# Designing a nanobody against 7,8-dihydroneopterin aldolase

The target is 7,8-dihydroneopterin aldolase from Saprospiraceae.

Target sequence: MAKIKLDGMSFYAHHGYYTHERTRGNNYMVDVTVETNIDGAALDDDLHQTINYEIIYRICSDIMEEPCKLIETVAFRIAHEIKKTFPKLKNIVVVLHKIKPELGGPVQSAQIIYKLK

Starting nanobody, numbered sequentially along the chain: QVQLQESGGGLVQAGGSLRLSCAASGSIFDIIFTDWDRQAPGKQRELVATIAVSGMIRYADSVKGRFTISRDNAKNTVYLQMNSLKPEDTAVYYCNALIQLRSGPYRRYWGQGTQVTVSS

Computed backbone of the complex, before any changes:
């Protein structure tokens, strides 16, 4: 088993509970970690037997384009869509960062970490 | 090999409807995404609608509520029902799909495009 990461995927998106958040938008970053068996793919240099990073990125991009009130919902949807697309993946971890959230003082990010076994 | 065949384009008056089809044939294991894009003369190609293997669907804002994408898995065919057509919908419509080959990698395939012309 190996861990595979797509780290630091940046998006401008319009998630948020309040209307002004959804109108203004914010910067977000997404990290995805999955566990998979790569031994066959590595031995044969066979992309068919391993995860396609383009597909994971496409899933994140598509879900980030649809505003949600809760960023927890976004992380949940990303993890579950990855699982539906690649049912053999295990221990999918999605970290969604809201960059410089408006909390009344300087904060670099607020993060939701969602794990799907 | 895989081939995508578009059909259903044509000339229609504003307010009318057309149904586009994108039929995929060949050694297909699974179709991961199917997209309808369009390109008007002098403009950039834009995504119109997409359907994922999971059933997840997205539309461009300009067509929401007017266009409907659907899929018939038995025929490997994706449809775009276009209602309440406007002159600004005039474009060449392309289907493209990310397909897992039965004995090979994931590959993207494009159709040749079908012209949609909406008269005022």
């Amino acid at each position: 088993m190996a861990k595979i990461k797509l780290d630091g995927m940046s998006f401008y998106a319009h998630h948020g509970y309040y209307t002004h958040e959804r109108t203004r938008g914010n910067n977000y970053m997404v990290d995805v970690t999955v566990e998979t068996n790569i031994d066959g793919a590595a031995l044969d240099d066979d992309l068919h037997q391993t995860i396609n990073y383009e597909i994971i990125y496409r899933i994140c991009s598509d879900i980030m384009e649809e505003p949600c009130k809760l960023i927890e919902t976004v992380a949940f949807r990303i993890a579950h869509e990855i699982k539906k697309t690649f049912p053999k993946l295990k221990n999918i971890v999605v970290v969604l960062h809201k960059i410089k959230p408006e909390l009344g003082g300087p904060v670099q990010s607020a993060q939701i970490i969602y794990k799907l076994k | 090999q895989v081939q995508l065949q578009e059909s259903g384009g044509g000339l229609v008056q504003a307010g009318g409807s057309l149904r586009l089809s994108c039929a995929a044939s060949g050694s297909i294991f699974d179709i991961i995404f199917t997209d309808w894009d369009r390109q008007a003369p002098g403009k950039q190609r834009e995504l119109v609608a997409t359907i994922a293997v999971s059933g997840m669907i997205r539309y461009a804002d300009s067509v929401k509520g007017r266009f409907t994408i659907s899929r018939d898995n038995a025929k490997n065919t994706v449809y775009l029902q276009m209602n309440s057509l406007k002159p600004e919908d005039t474009a060449v419509y392309y289907c493209n799909a990310l397909i897992q080959l039965r004995s090979g990698p994931y590959r993207r395939y494009w159709g040749q495009g079908t012209q949609v012309t909406v008269s005022s």

All structures and binding effects described here are predicted by computation, and none has been measured.

## CDR2 and the edge of CDR3

What happens when T50Y+M56Y puts two tyrosines into the binder's CDR2? T50 hydrogen-bonds to target R58, and M56 lies against target D62, I63 and E81. The candidate scores far below the starting design, which remains the reference. It cannot be placed reliably on the target. Tyrosine may be too long to replace threonine's hydrogen bond, but either substitution could be responsible.

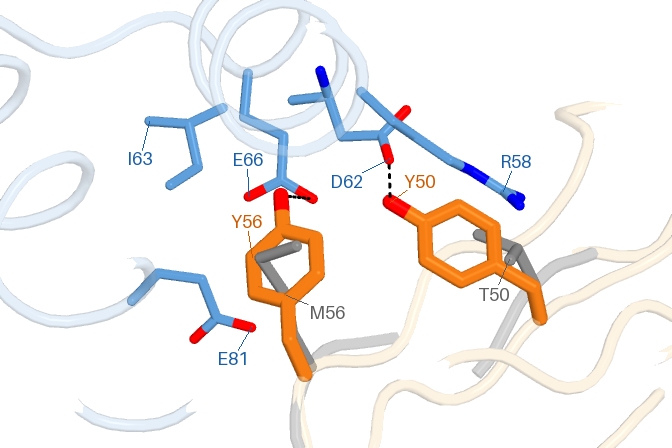
M56Y and T50Y near target R58, D62, I63, E66 and E81, with old side chains in gray, new ones in orange and target residues in blue. The close-ups each come from a single predicted structure, whose polar contacts are dashed; the text follows the consensus of the predictions, so the two can differ.

How does V53P+G104H fare? Binder V53 in CDR2 only grazes target T85, and G104 in CDR3 only grazes target H48. The pair is predicted to destabilize the complex severely, and no dependable binding mode emerges. Such faint contacts do not explain the result. Adding proline and removing glycine both restrict the backbone, so loop shape may be the cause.

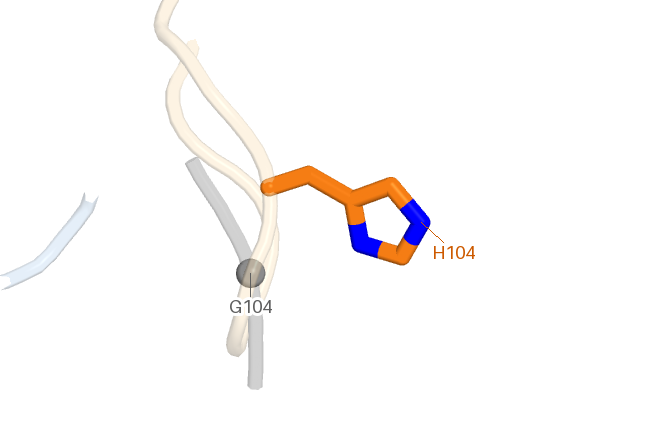
G104H, with no target residue close enough to be drawn.

## The patch around target I55

What does L98M do in CDR3, where the binder's leucine rests against target I55? The candidate outperforms the reference in silico and takes its place. M98 keeps the I55 contact and also reaches target E54, while binder Y106 gains a contact with target F86. The longer, unbranched methionine probably fits along the target helix more easily and lets its neighbors settle.

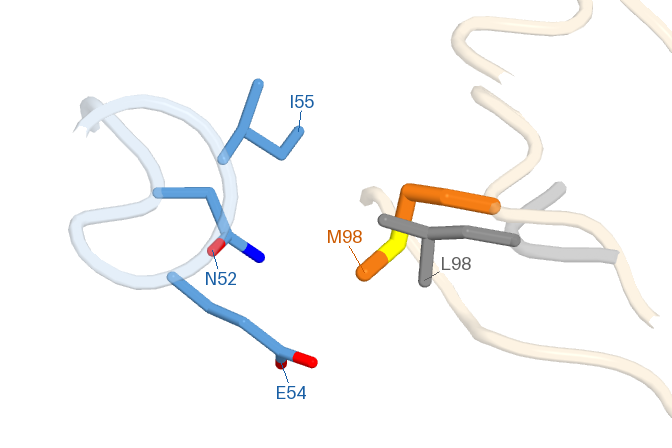
L98M beside target N52, E54 and I55.

What about I32L+M98L? Binder I32 in CDR1 touches target I55, and M98 touches E54 and I55. This combination is computed to be strongly unfavorable, with no trustworthy placement. The candidate is simply the starting design plus I32L, so the lost placement points to position 32. Leucine is as large as isoleucine but branches farther from the backbone, which suggests that shape matters here.

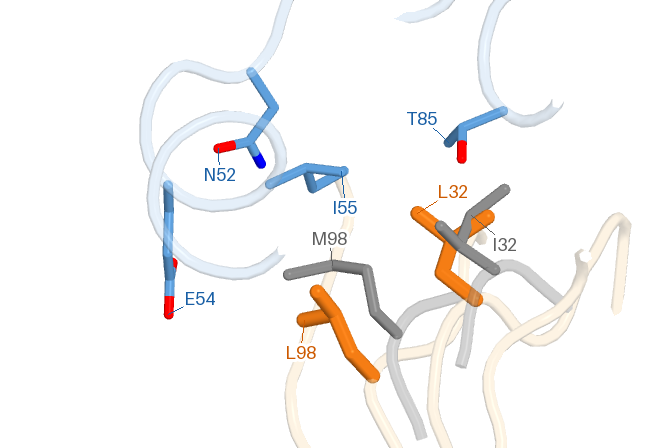
M98L and I32L with target N52, E54, I55 and T85.

How does the binder respond when F33V+Y106L makes two aromatic residues aliphatic? F33 in CDR1 lies against target R58, and Y106 in CDR3 spans target N52, I55 and F86. The change is expected to hurt greatly, and the binding mode becomes uncertain. Flat rings suit both an arginine's charged face and a broad hydrophobic patch, so either loss could matter.

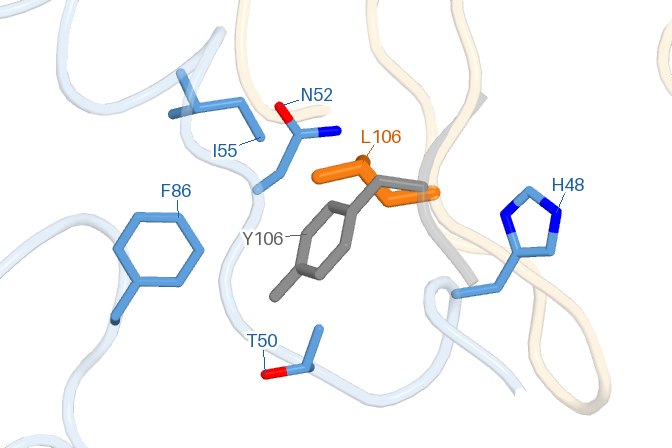
Y106L, laid onto the earlier design's pose, with target H48, T50, N52, I55 and F86.

What comes of S54P+Y106S? Binder S54 in CDR2 hydrogen-bonds to target E81 and touches K84, while Y106 covers target N52, I55 and F86. The candidate falls far short of the reference in silico and finds no convincing position. Proline cannot donate a hydrogen bond, and serine offers little of tyrosine's surface, so both are plausible causes.

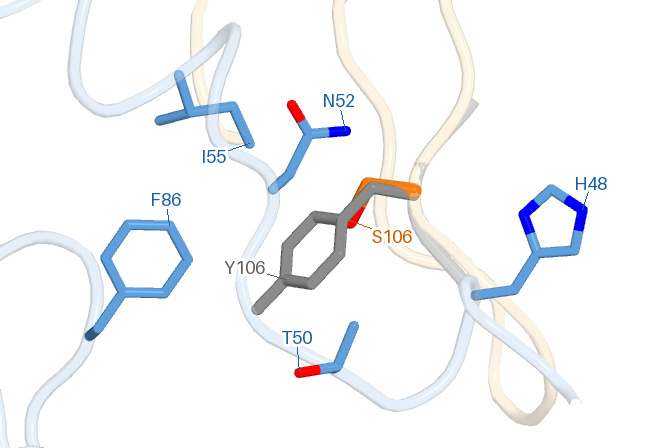
Y106S, laid onto the earlier design's pose, near target H48, T50, N52, I55 and F86.

## Target R58 and its neighbors

What does F33Y change, adding a hydroxyl to the binder ring that meets target R58? The candidate scores about level with the reference and is not carried forward. Y33 makes the same contact, so the ring appears to do the work.

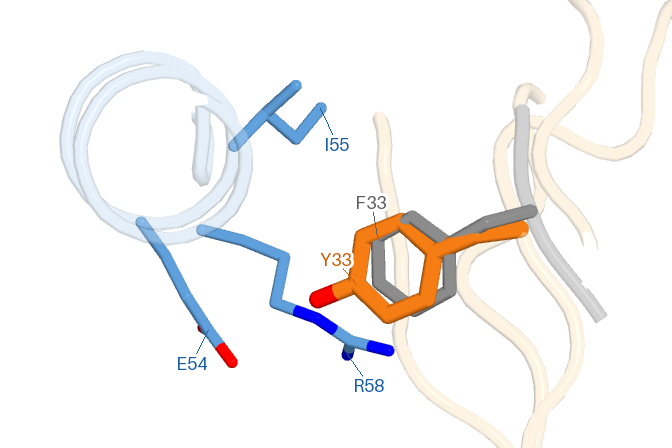
F33Y next to target E54, I55 and R58.

And if the substitution comes as F33Y+R107E? Binder F33 again starts against target R58, while R107 in CDR3 merely brushes target H48. The pair is predicted to stabilize the complex, and both substitutions enter the reference. Y33 keeps its contact, and E107 has no lasting partner on the target. Since F33Y alone is neutral, the gain seems to come from R107E. The contacts do not explain it, although removing a positive charge from an arginine-rich loop might steady that loop.

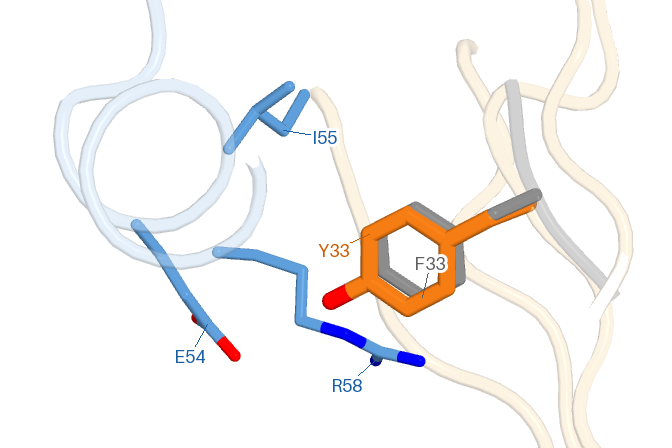
F33Y, from the candidate that also carries R107E, with target E54, I55 and R58.

What follows from Y33N+R108E? Binder Y33 leans on target R58. Binder R108 in CDR3 sits near that same positive charge and, in the current reference, forms a salt bridge with target E54. The candidate scores far below the reference and has no reliable placement. Glutamate would relieve the repulsion from target R58 but face another acid in E54, while asparagine gives up the ring. Their effects cannot be separated here.

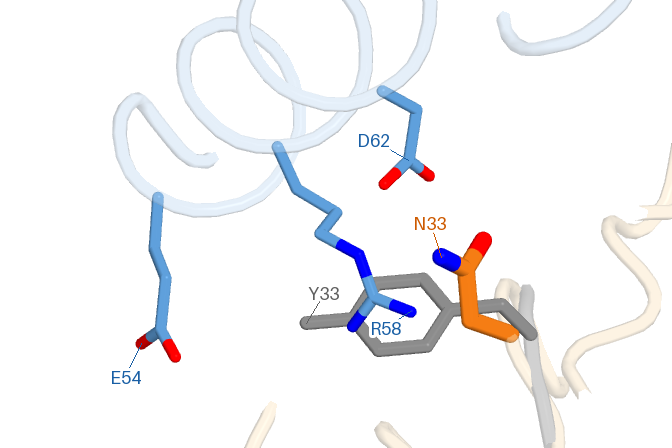
Y33N, laid onto the earlier design's pose, with target E54, R58 and D62.

What is the effect of D35W, at the CDR1 aspartate that forms a salt bridge with target R58? This single substitution is computed to be highly unfavorable, leaving the binding mode unresolved. Tryptophan can stack against arginine, but here it removes the countercharge and adds considerable bulk. The position probably needs a compact acid.

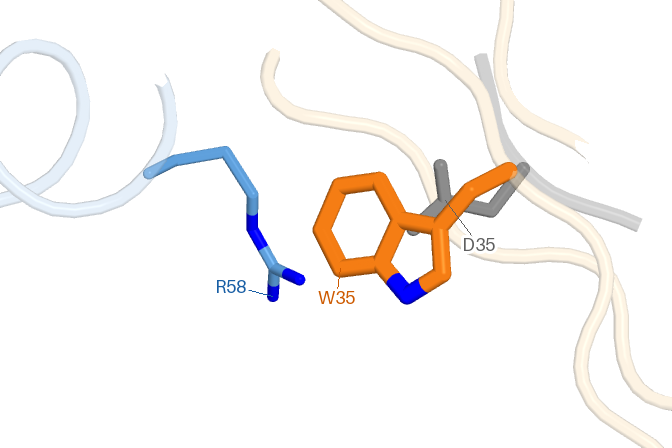
D35W facing target R58.

Where does A52K+M56F lead in CDR2? Binder A52 makes only glancing contact with target E81, and M56 touches target D62, I63 and E81. The candidate scores above the reference and replaces it. K52 lies against target D62 and forms a salt bridge with it, despite approaching the positive target R58. F56 retains D62 and I63 but loses E81. The new charge pair and a rigid ring against I63 could each contribute, and neither is tested alone.

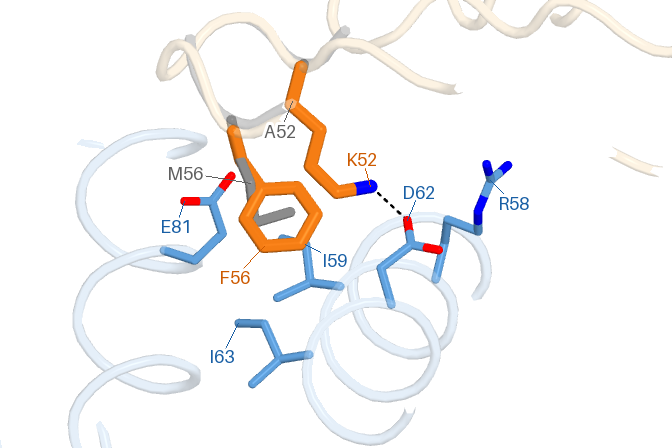
M56F and A52K among target R58, I59, D62, I63 and E81.

How do the CDR1 neighbors take I32M+Y33F? Binder I32 contacts target I55, and Y33 contacts target R58. The pair is expected to hurt badly, and no credible placement is found. Phenylalanine and tyrosine score alike at position 33 in an earlier background, so suspicion falls on M32. Like leucine, methionine lacks isoleucine's branch next to the backbone.

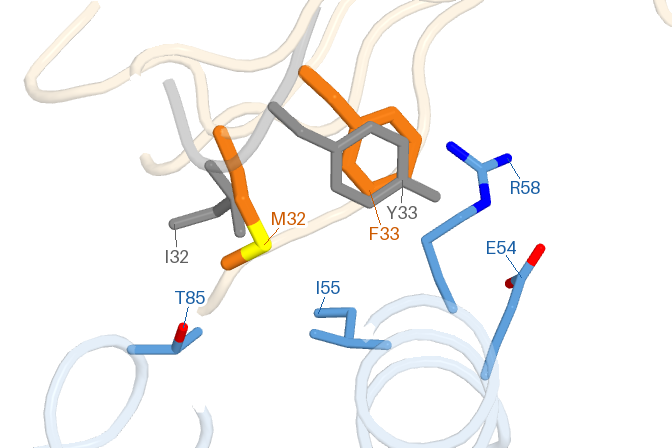
I32M and Y33F with target E54, I55, R58 and T85.

What happens when T50E puts an acid where the binder's threonine hydrogen-bonds to target R58? The candidate underperforms the reference in silico by a wide margin. E50 does form a salt bridge with target R58, but it also comes close to the negative target D62, and binder F56 loses its contact with I63. Repulsion and disturbed packing probably outweigh the bridge. A new charge has to suit all of its neighbors.

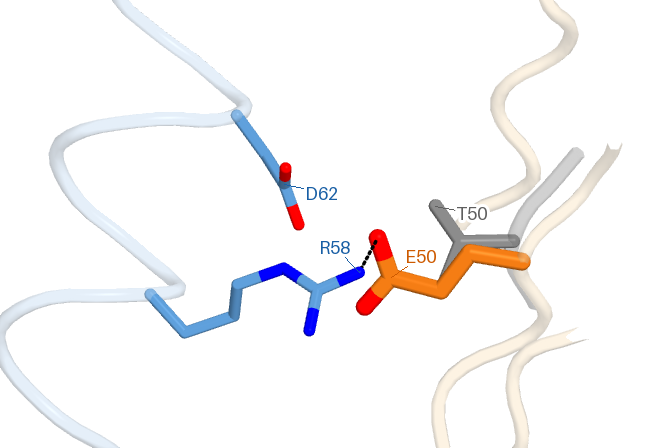
T50E near target R58 and D62.

## The acidic patch and the aromatic contacts

What does Y33R+R58K do? Binder Y33 rests against target R58. The binder's own R58, in CDR2, stretches along target D62, E65 and E66 and forms a salt bridge with D62. The pair is predicted to destabilize the complex greatly, and its arrangement is left uncertain. R33 would confront the target's arginine with a like charge, while K58 keeps its charge but lacks arginine's broad, flat tip. Either could be at fault.

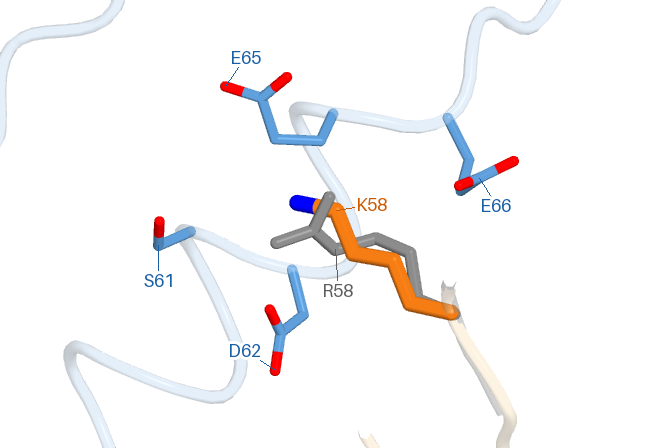
Binder R58K, laid onto the earlier design's pose, with target S61, D62, E65 and E66.

How does the chemically conservative D35E+Y106F fare? Binder D35 pairs with target R58, and Y106 lies across target N52, I55 and F86. The candidate scores far below the reference, without a dependable binding mode. Both the charge and the ring survive, so finer details seem to count. Glutamate may overshoot the salt bridge, or the tyrosine hydroxyl may matter at this partly polar patch.

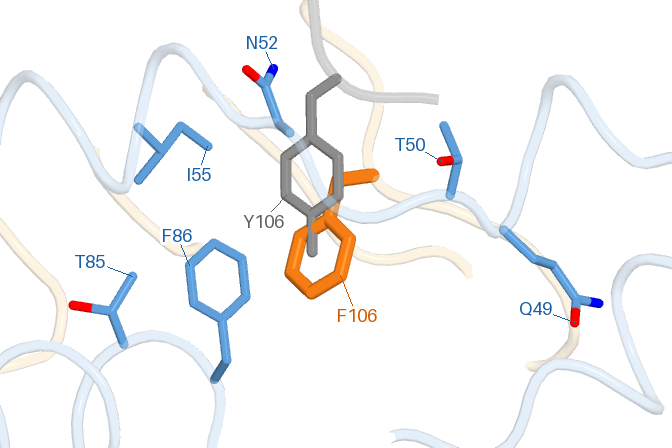
Y106F with target Q49, T50, N52, I55, T85 and F86.

What about D35Y+Y106L at the same binder positions? The aspartate again supplies the bridge to target R58, and the tyrosine the contacts with N52, I55 and F86. The result is computed to be very unfavorable, and the binder cannot be positioned with confidence. Losing the acid fits the result for D35W. Y106 is only ever changed alongside another residue, so its own importance is less certain.

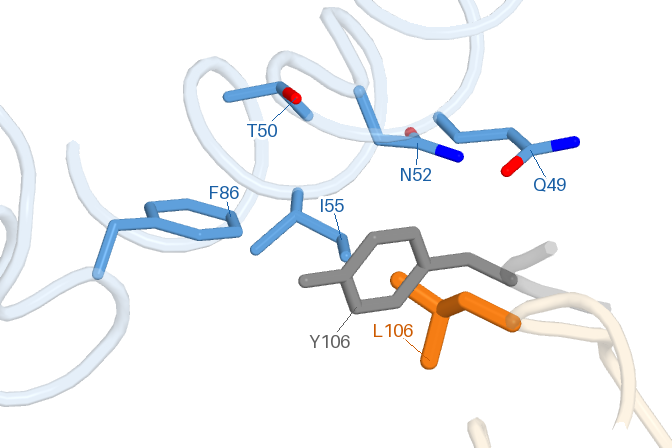
Y106L, laid onto the earlier design's pose, beside target Q49, T50, N52, I55 and F86.

What is the effect of binder R58Y, where the arginine runs along target D62, E65 and E66 and bridges to D62? On its own, it is expected to hurt severely, and no reliable placement remains. Tyrosine offers a flat surface but no positive charge, which this cluster of acids probably requires.

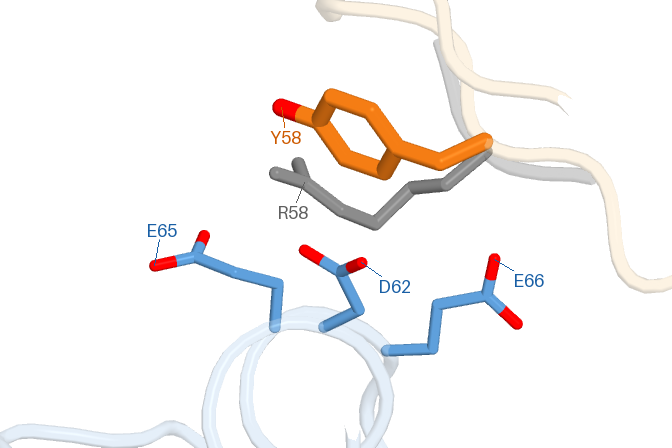
Binder R58Y facing target D62, E65 and E66.

How does I32V+F56M compare? Binder I32 touches target I55, and F56 touches target D62 and I63. The candidate underperforms the reference in silico, though not drastically. V32 still meets I55, and M56 keeps both contacts while regaining E81, so touching more residues does not guarantee a better prediction. The smaller valine or the missing ring could explain the decline. Unlike the candidates with L32 or M32, this one keeps a defined placement, perhaps because valine shares isoleucine's beta branch.

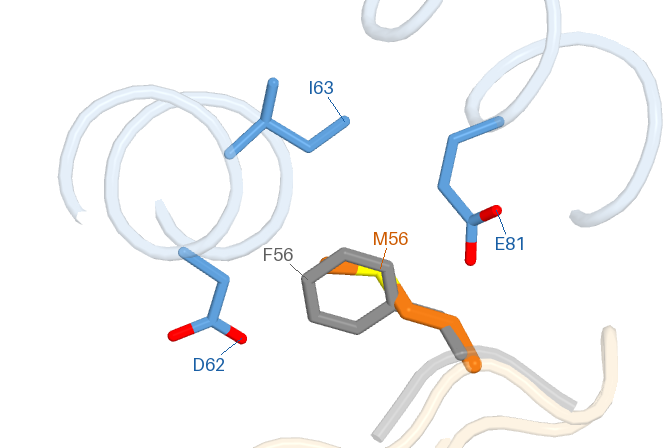
F56M with target D62, I63 and E81.

What results from S54Y+R108N? Binder S54 hydrogen-bonds to target E81 and touches K84, while R108 bridges to target E54 close to target R58. The pair is predicted to destabilize the complex substantially, with no clear binding mode. Tyrosine may crowd a site suited to serine, and asparagine gives up the salt bridge. Neither effect is isolated.

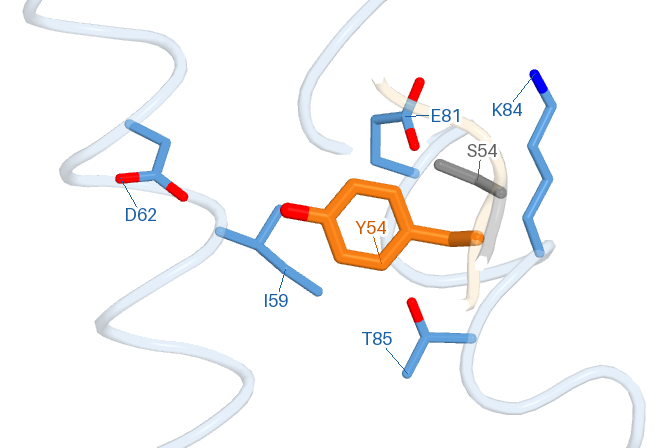
S54Y among target I59, D62, E81, K84 and T85.

## The whole interface

The best design overall carries F33Y+A52K+M56F+L98M+R107E. It scores far above the starting nanobody, although its predicted interface is only moderately certain.

Final nanobody: QVQLQESGGGLVQAGGSLRLSCAASGSIFDIIYTDWDRQAPGKQRELVATIKVSGFIRYADSVKGRFTISRDNAKNTVYLQMNSLKPEDTAVYYCNAMIQLRSGPYERYWGQGTQVTVSS

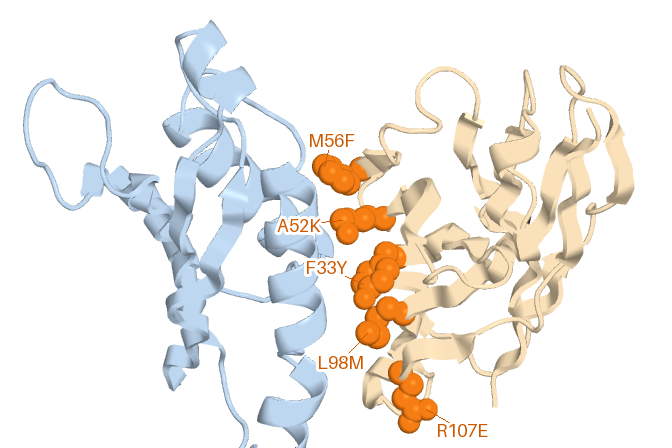
The final complex, with the target in pale blue, the binder in pale orange and the side chains that differ from the start as orange spheres.

The predictions favor a binder that surrounds target R58 with an aromatic ring at position 33, a short acid at 35 and a small hydrogen-bonding threonine at 50. The target's acids call for positive partners: binder R58 along D62, E65 and E66, K52 at D62, and R108 at E54. Away from steady target contact, glutamate is favored over arginine at binder position 107.

Around target I55, the favored binder residues are the beta-branched I32, the flexible M98 and Y106, which also reaches target N52 and F86. In CDR2, F56 covers target I63, V53 meets T85, and the small S54 bonds to E81. The support for K52, V53, S54, F56, Y106 and R108 comes from paired substitutions and is therefore less direct.

The predictions argue most clearly against tryptophan in place of binder D35, tyrosine in place of binder R58, leucine at 32, and an acid at 50, where it approaches target D62. More tentatively, they disfavor proline in CDR2 and the loss of the rings at 33 and 106.